# Editing a nanobody against an MmpS family membrane protein

The target is an MmpS family membrane protein from Micromonosporaceae. The modelled site is a stretch of beta strands, with a short helix and loops alongside.

Target sequence: MKRVMATVLIGATVLLSGACGSGDGGKHGEITYEVSGESGATADVTRVLPPEEGGNSSVTFAAQKLPLSQNARISKGTFEVRATASKGAATCRIVVDGKEADKRTGAPGKEVTCKATVAES

Starting nanobody (VHH): QVQLQESGGGLVQAGGSLRLSCAASERTFSTYSIGWFRQAPGREREFLAQITSDGENKYYAESVKDRTTISRDNAKNTVYLEMNNLNADDTGIYFCAAIRRPFKFSSSSYDYWGQGTQVTVSS

The predicted pose of the binder on its target:
């Protein structure tokens, strides 16, 4: 069936079936970065990428349509997402293994930052 | 298969700007996302920017996002990289590369590579 091709959606939304990442033989968790704002807003969203995606680089995803949700496999550490909305305020949220770790709403036009520290899963 | 060719490199003074082009003759070029990388002597290739095939999404290494713009003109089968306020650390060989699936920023994920164009920033 063609709908299960490994299509990575261009733009803000990455759909993750929950079967990602099995593999390193060690413990790891799942983190979800969410960014929302008012209807029709976009956001510049910055986060640190894992080595397999960018060698521990920070990448800015320009003008992403909101709401945005991105999932990644992680090991322990400190994680951060920053967002600045095109209009109004942005809200960021980090969910670790299904539990909200941080949620913040910035002032209109201001960058908002969410952080999470992930211990052994 | 796509054969990519970079152009626009050369000697630039510090504080100056560059505009690089990445072109191919194959019409399938417009179906690829295009990334730009650079390589300084003795270092690994460093991701700079990526643009999706339709041009609607653009991704930048945070270290250069404030002075870098990626764009594409699919009618001309060309992707452009502009970078301003250059300094000596910007010296290196600049490569464009093609990939079918966006959101991959490691050089090992890209399918086709250009030969590179040298950019040298003088003080």
């Amino acid at each position: 069936m063609k709908r299960v091709m490994a299509t990575v959606l261009i733009g803000a939304t990455v759909l993750l079936s929950g079967a990602c990442g099995s593999g390193d033989g060690g413990k790891h968790g799942e983190i979800t970065y969410e960014v929302s704002g008012e209807s029709g807003a976009t956001a510049d969203v910055t986060r640190v990428l894992p080595p397999e995606e960018g060698g521990n680089s920070s990448v800015t995803f320009a003008a992403q349509k909101l709401p945005l949700s991105q999932n990644a496999r992680i090991s322990k550490g400190t994680f951060e997402v920053r967002a600045t909305a095109s209009k109004g305020a942005a809200t960021c949220r980090i969910v670790v293994d299904g539990k909200e770790a941080d949620k913040r709403t910035g002032a209109p036009g201001k960058e908002v930052t969410c952080k999470a520290t992930v211990a052994e899963s | 298969q796509v054969q990519l060719q970079e152009s626009g490199g050369g000697l630039v003074q510090a504080g100056g700007s560059l505009r690089l082009s990445c072109a191919a003759s194959e019409r399938t070029f417009s179906t690829y996302s295009i990334g730009w990388f650079r390589q300084a002597p003795g270092r690994e290739r460093e991701f700079l920017a990526q643009i999706t095939s339709d041009g609607e999404n653009k991704y930048y290494a945070e270290s250069v996002k404030d002075r870098t713009t990626i764009s594409r003109d699919n009618a001309k089968n060309t992707v452009y990289l502009e970078m301003n306020n250059l300094n000596a650390d910007d010296t290196g060989i600049y490569f464009c590369a093609a990939i079918r699936r966006p959101f991959k920023f490691s050089s090992s994920s890209y399918d086709y590579w250009g030969q590179g164009t040298q950019v040298t920033v003088s003080s």

Every structure and binding effect described here is a computed prediction, and nothing has been measured. Residues are numbered sequentially along each chain, without an antibody numbering scheme.

In the starting model, the binder's CDR2 and the framework after it pair backbone to backbone with target Ser58, Thr60 and Ala62. CDR3 reaches target Leu49, Val59 and Phe61, along with Glu53 in the helix. Each candidate is a single edit to the template, meaning the best design so far, and is compared with it.

## P102D

Binder Pro102 sits in CDR3 and has no steady contact with the target. With aspartate there, the candidate is a poorer predicted binder. The model cannot place it reliably, so contacts offer no explanation, though proline's rigid ring may help shape the loop.

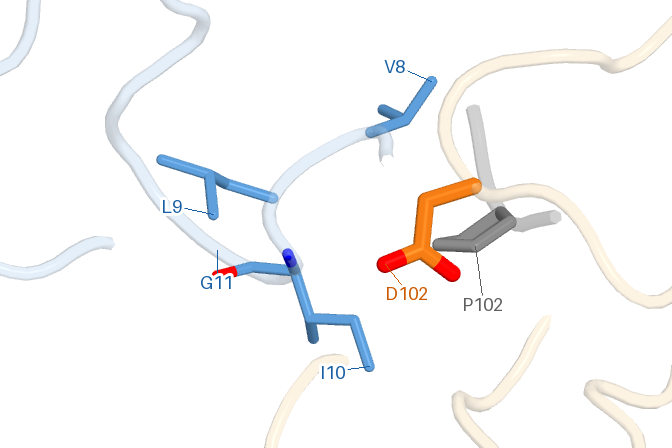
P102D laid onto the template's pose, with the old side chain gray, the new one orange, and target Val8, Leu9, Ile10 and Gly11 blue. Throughout, dashed lines are the polar contacts of just the one model drawn; the text counts only contacts that most of the models share.

## F103A

This edit trims CDR3's Phe103, which rests against target Ile10 and Phe61, to a methyl group. It is predicted to be severely damaging. No dependable pose emerges, but a likely cause is that alanine cannot cover the hydrophobic surface that the ring does.

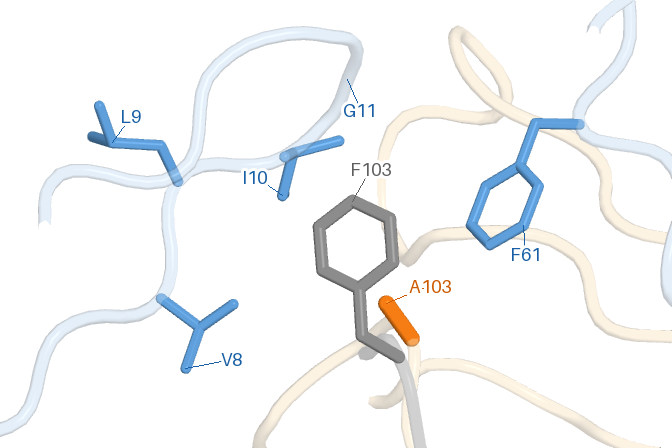
F103A laid onto the template's pose, with target Val8 to Gly11 and Phe61.

## K58E

The charge is reversed at Lys58 in CDR2, whose backbone hydrogen-bonds to that of target Ala62. The candidate comes out far behind in the prediction, and its placement is uncertain. Glutamate could make the same backbone bond, so that contact does not explain the loss.

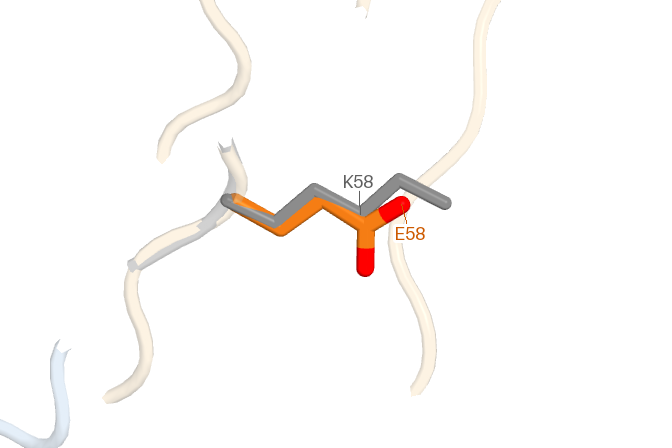
K58E laid onto the template's pose, with no target residue near enough to draw.

## F105Y

Phe105 in CDR3 lies against target Leu49, Val59 and Phe61 and shares a backbone hydrogen bond with target Glu53. Adding tyrosine's hydroxyl makes the nanobody much less likely to bind, by the model. There is no trustworthy pose to inspect, but a polar group may be costly to bury among these hydrophobic side chains.

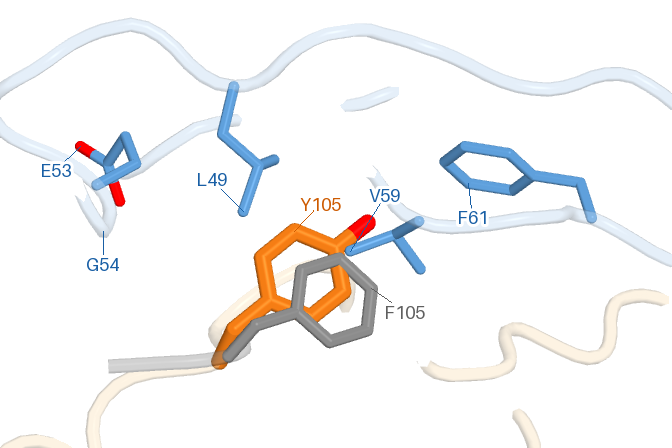
F105Y with target Leu49, Glu53, Gly54, Val59 and Phe61.

## S106R

Arginine replaces CDR3's Ser106, which meets target Glu53 through a hydrogen bond between backbones. The result is a better predicted binder and becomes the template.

In place of that bond, Arg106 lies against target Glu53 and Gly54, and binder Phe105 also loses its backbone bond to Glu53. The longer side chain probably covers more surface. Its positive charge may also suit a helix carrying Glu52 and Glu53, although no salt bridge appears.

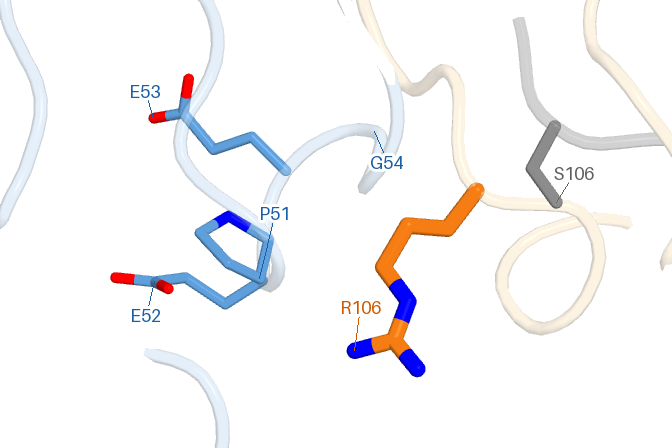
S106R with target Pro51, Glu52, Glu53 and Gly54.

## P102D on the S106R template

Binder Pro102 still has no lasting target contact when aspartate is tried alongside Arg106. This time the edit is predicted to be tolerated, with no clear gain, so proline stays. Asp102 finds no steady partner either. The same edit can evidently fare differently as its surroundings change, though the contacts do not show why.

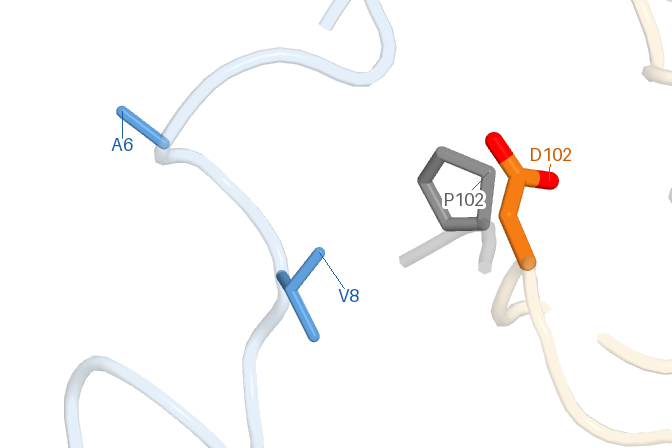
P102D with target Ala6 and Val8.

## F105Y on the S106R template

Tyrosine again replaces binder Phe105, which here touches target Leu49, Val59 and Phe61. The candidate falls far behind in the prediction and has no reliable pose. Arg106 apparently does not offset the cost of the hydroxyl.

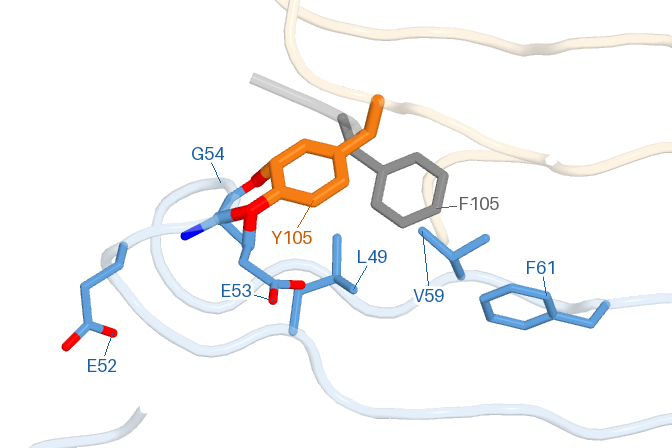
F105Y with target Leu49, Glu52 to Gly54, Val59 and Phe61.

## Y59M

Binder Tyr59, in CDR2, leans on target Phe61. Swapping it for methionine is predicted to be advantageous, and the template now carries both Y59M and S106R.

Met59 keeps the contact with target Phe61 and also reaches target Val59. A flexible, nonpolar chain may settle against this strand more easily than a bulky ring does.

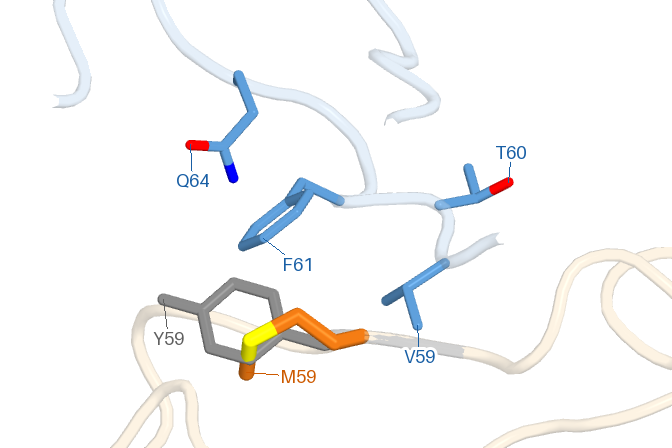
Y59M with target Val59, Thr60, Phe61 and Gln64.

## N57D

Asn57 in CDR2 hydrogen-bonds to target Gln64, and aspartate offers a similar shape with a negative charge. The edit is predicted to be harmless but brings no advantage, so it is not kept. Asp57 still bonds to Gln64, whose amide can donate to either side chain, which probably explains the tie.

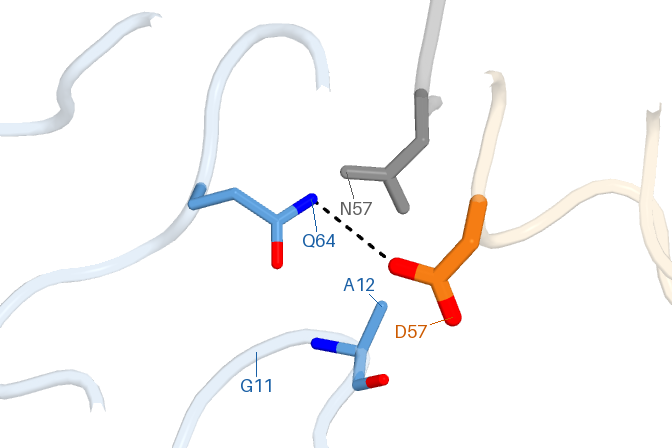
N57D with target Gly11, Ala12 and Gln64.

## M59G

Glycine removes the side chain that binder Met59 lays on target Val59 and Phe61. The candidate comes out about level in the prediction, and methionine stays.

Gly59 only grazes target Val59, Thr60 and Phe61, and the interface rearranges. Binder Lys58 loses its backbone bond to target Ala62, while binder Tyr60 and Glu62 stop packing against target Ala62 and Ser58, respectively. In exchange, binder Asn57 meets target Phe61, and binder Arg101 gains a salt bridge to target Glu30 and a hydrogen bond to target Asn71. These gains may balance the losses.

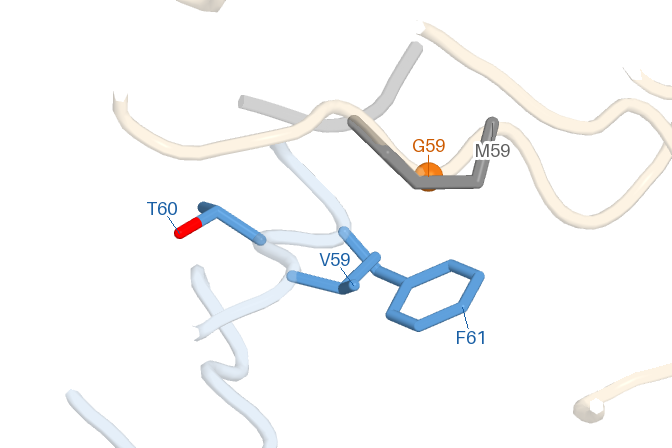
M59G with target Val59, Thr60 and Phe61.

## M59Q

Glutamine puts a polar chain of similar length where binder Met59 touches target Val59 and Phe61. By the model, this candidate is less likely to bind. Gln59 reaches the same residues, so the trouble is probably chemical: its amide gives up water to lie on a surface with little to hydrogen-bond to.

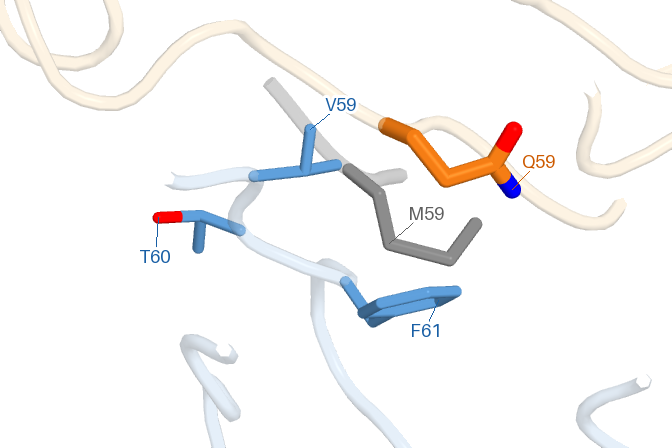
M59Q with target Val59, Thr60 and Phe61.

## F105Y on the Y59M and S106R template

With Met59 in place, binder Phe105 still sits on target Leu49, Val59 and Phe61. Changing it to tyrosine is predicted to be harmful, though less so than on the earlier templates. Tyr105 holds on to Leu49 and Val59 but loses Phe61, suggesting that the ring shifts to accommodate its hydroxyl.

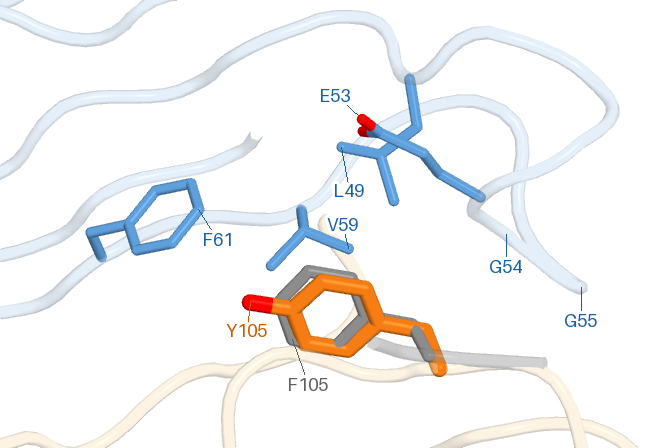
F105Y with target Leu49, Glu53 to Gly55, Val59 and Phe61.

## F105L

Leucine offers a smaller, nonaromatic hydrophobe where binder Phe105 meets target Leu49, Val59 and Phe61. This is a much poorer predicted binder. Leu105 touches Leu49 and Val59 but misses Phe61, and neighbouring binder Arg106 comes away from target Gly54. Hydrophobicity alone seems insufficient without the ring's reach and flat shape.

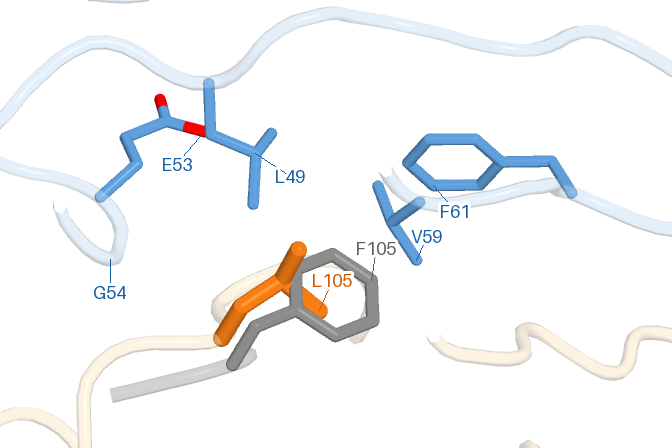
F105L with target Leu49, Glu53, Gly54, Val59 and Phe61.

## F105W

Tryptophan enlarges the ring that binder Phe105 presents to target Leu49, Val59 and Phe61. The prediction puts it far behind the template.

Trp105 keeps all those partners, adds contact with target Glu53 and hydrogen-bonds to that residue's backbone. The contacts therefore do not explain the result. The larger ring may fit only with some strain, and a longer list of contacts need not mean a better design.

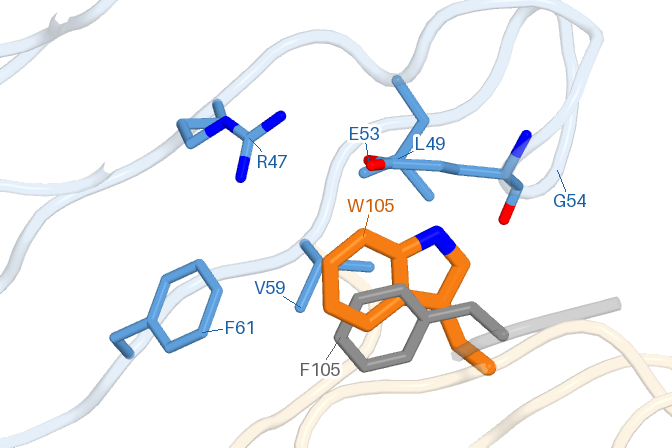
F105W with target Arg47, Leu49, Glu53, Gly54, Val59 and Phe61.

## F105T

Small, polar threonine replaces binder Phe105 over target Leu49, Val59 and Phe61. The edit is predicted to be damaging, though less severely than leucine or tryptophan.

Of those partners, Thr105 retains only Leu49. It also forms a backbone hydrogen bond with target Glu53 and a hydrogen bond to target Ser57, which may partly repay the lost packing.

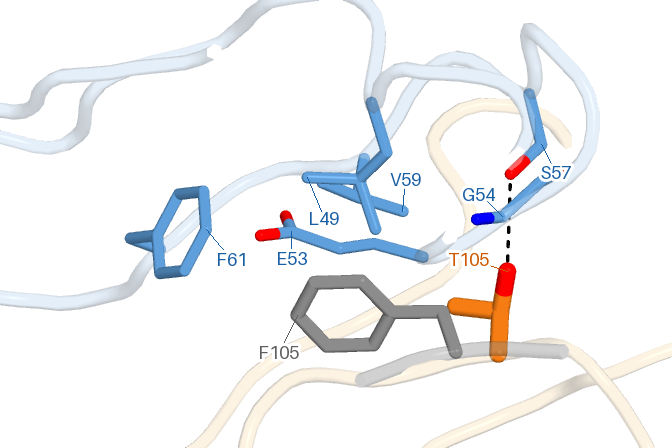
F105T with target Leu49, Glu53, Gly54, Ser57, Val59 and Phe61.

## K104N

Lys104 in CDR3 has no consistent partner on the target. With asparagine in its place, the nanobody is far less likely to bind, by the model.

Asn104 just brushes target Ala72 and Arg73, while binder Arg101 ends up near Arg73, bringing positive charges together. Binder Tyr60 loses its contact with target Ala62, and the salt bridge from binder Glu62 to target Arg82 disappears. Lys104 may thus help set the position of the loop, and of the whole binder, indirectly.

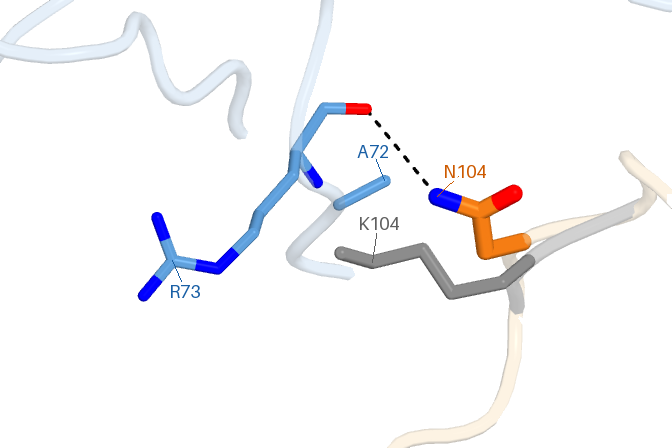
K104N with the old binder laid onto the new pose, beside target Ala72 and Arg73.

## M59L

Branched leucine replaces the straight chain of binder Met59 against target Val59 and Phe61. The candidate comes out behind in the prediction, and the template is unchanged. Leu59 touches the same residues, so the contacts leave the difference unexplained. Its branching may make it harder to fit against the strand.

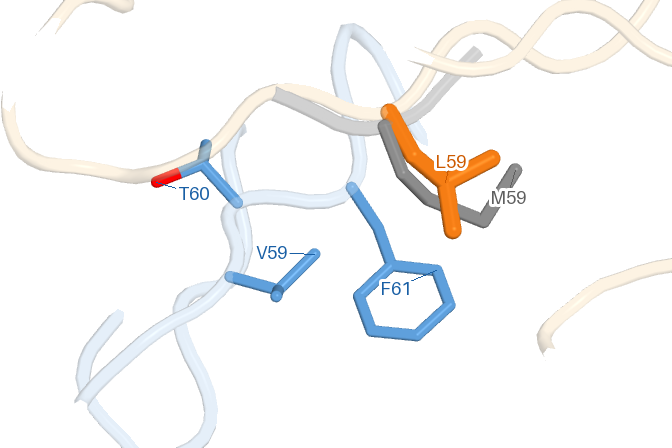
M59L with target Val59, Thr60 and Phe61.

## The resulting design

The best design carries Y59M and S106R. It is a far better predicted binder than the starting nanobody, and its interface is modelled with confidence.

Final sequence: QVQLQESGGGLVQAGGSLRLSCAASERTFSTYSIGWFRQAPGREREFLAQITSDGENKMYAESVKDRTTISRDNAKNTVYLEMNNLNADDTGIYFCAAIRRPFKFRSSSYDYWGQGTQVTVSS

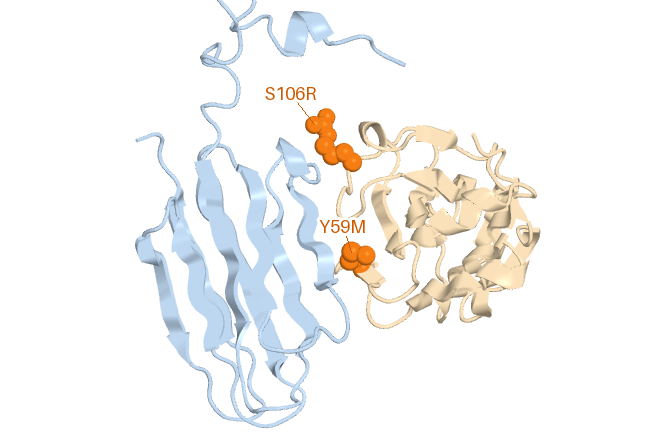
The whole final complex, with the target pale blue, the binder pale orange, and the side chains from Y59M and S106R as orange spheres.

## What this target wants from a binder

The predictions favor covering the hydrophobic patch of target Leu49, Val59 and Phe61 with phenylalanines at binder positions 103 and 105. Phe105 does better than tyrosine, leucine, tryptophan or threonine. Phe103, which ends up resting on Phe61, does far better than alanine, the only alternative tried. Beside the patch, arginine is preferred to serine at binder position 106, against the target's acidic helix.

At binder position 59, the model prefers flexible, nonpolar methionine to tyrosine, glutamine or leucine. Glycine does about as well through a rearranged interface, so avoiding an ill-fitting side chain may matter more than filling the space.

Along the target strand, the favored design keeps backbone hydrogen bonds from binder Lys58, Tyr60 and Glu62, with Glu62 also forming a salt bridge to target Arg82. Framework Phe47 and Lys65 touch target Val59 and Thr60, respectively, though no candidate tests a framework position. At binder position 57, either asparagine or aspartate can bond to target Gln64.

The predictions argue against glutamate at binder position 58 and asparagine at 104, and aspartate at 102 is neutral at best. None of the original side chains there has a steady target contact, so lacking one does not make a position safe to edit.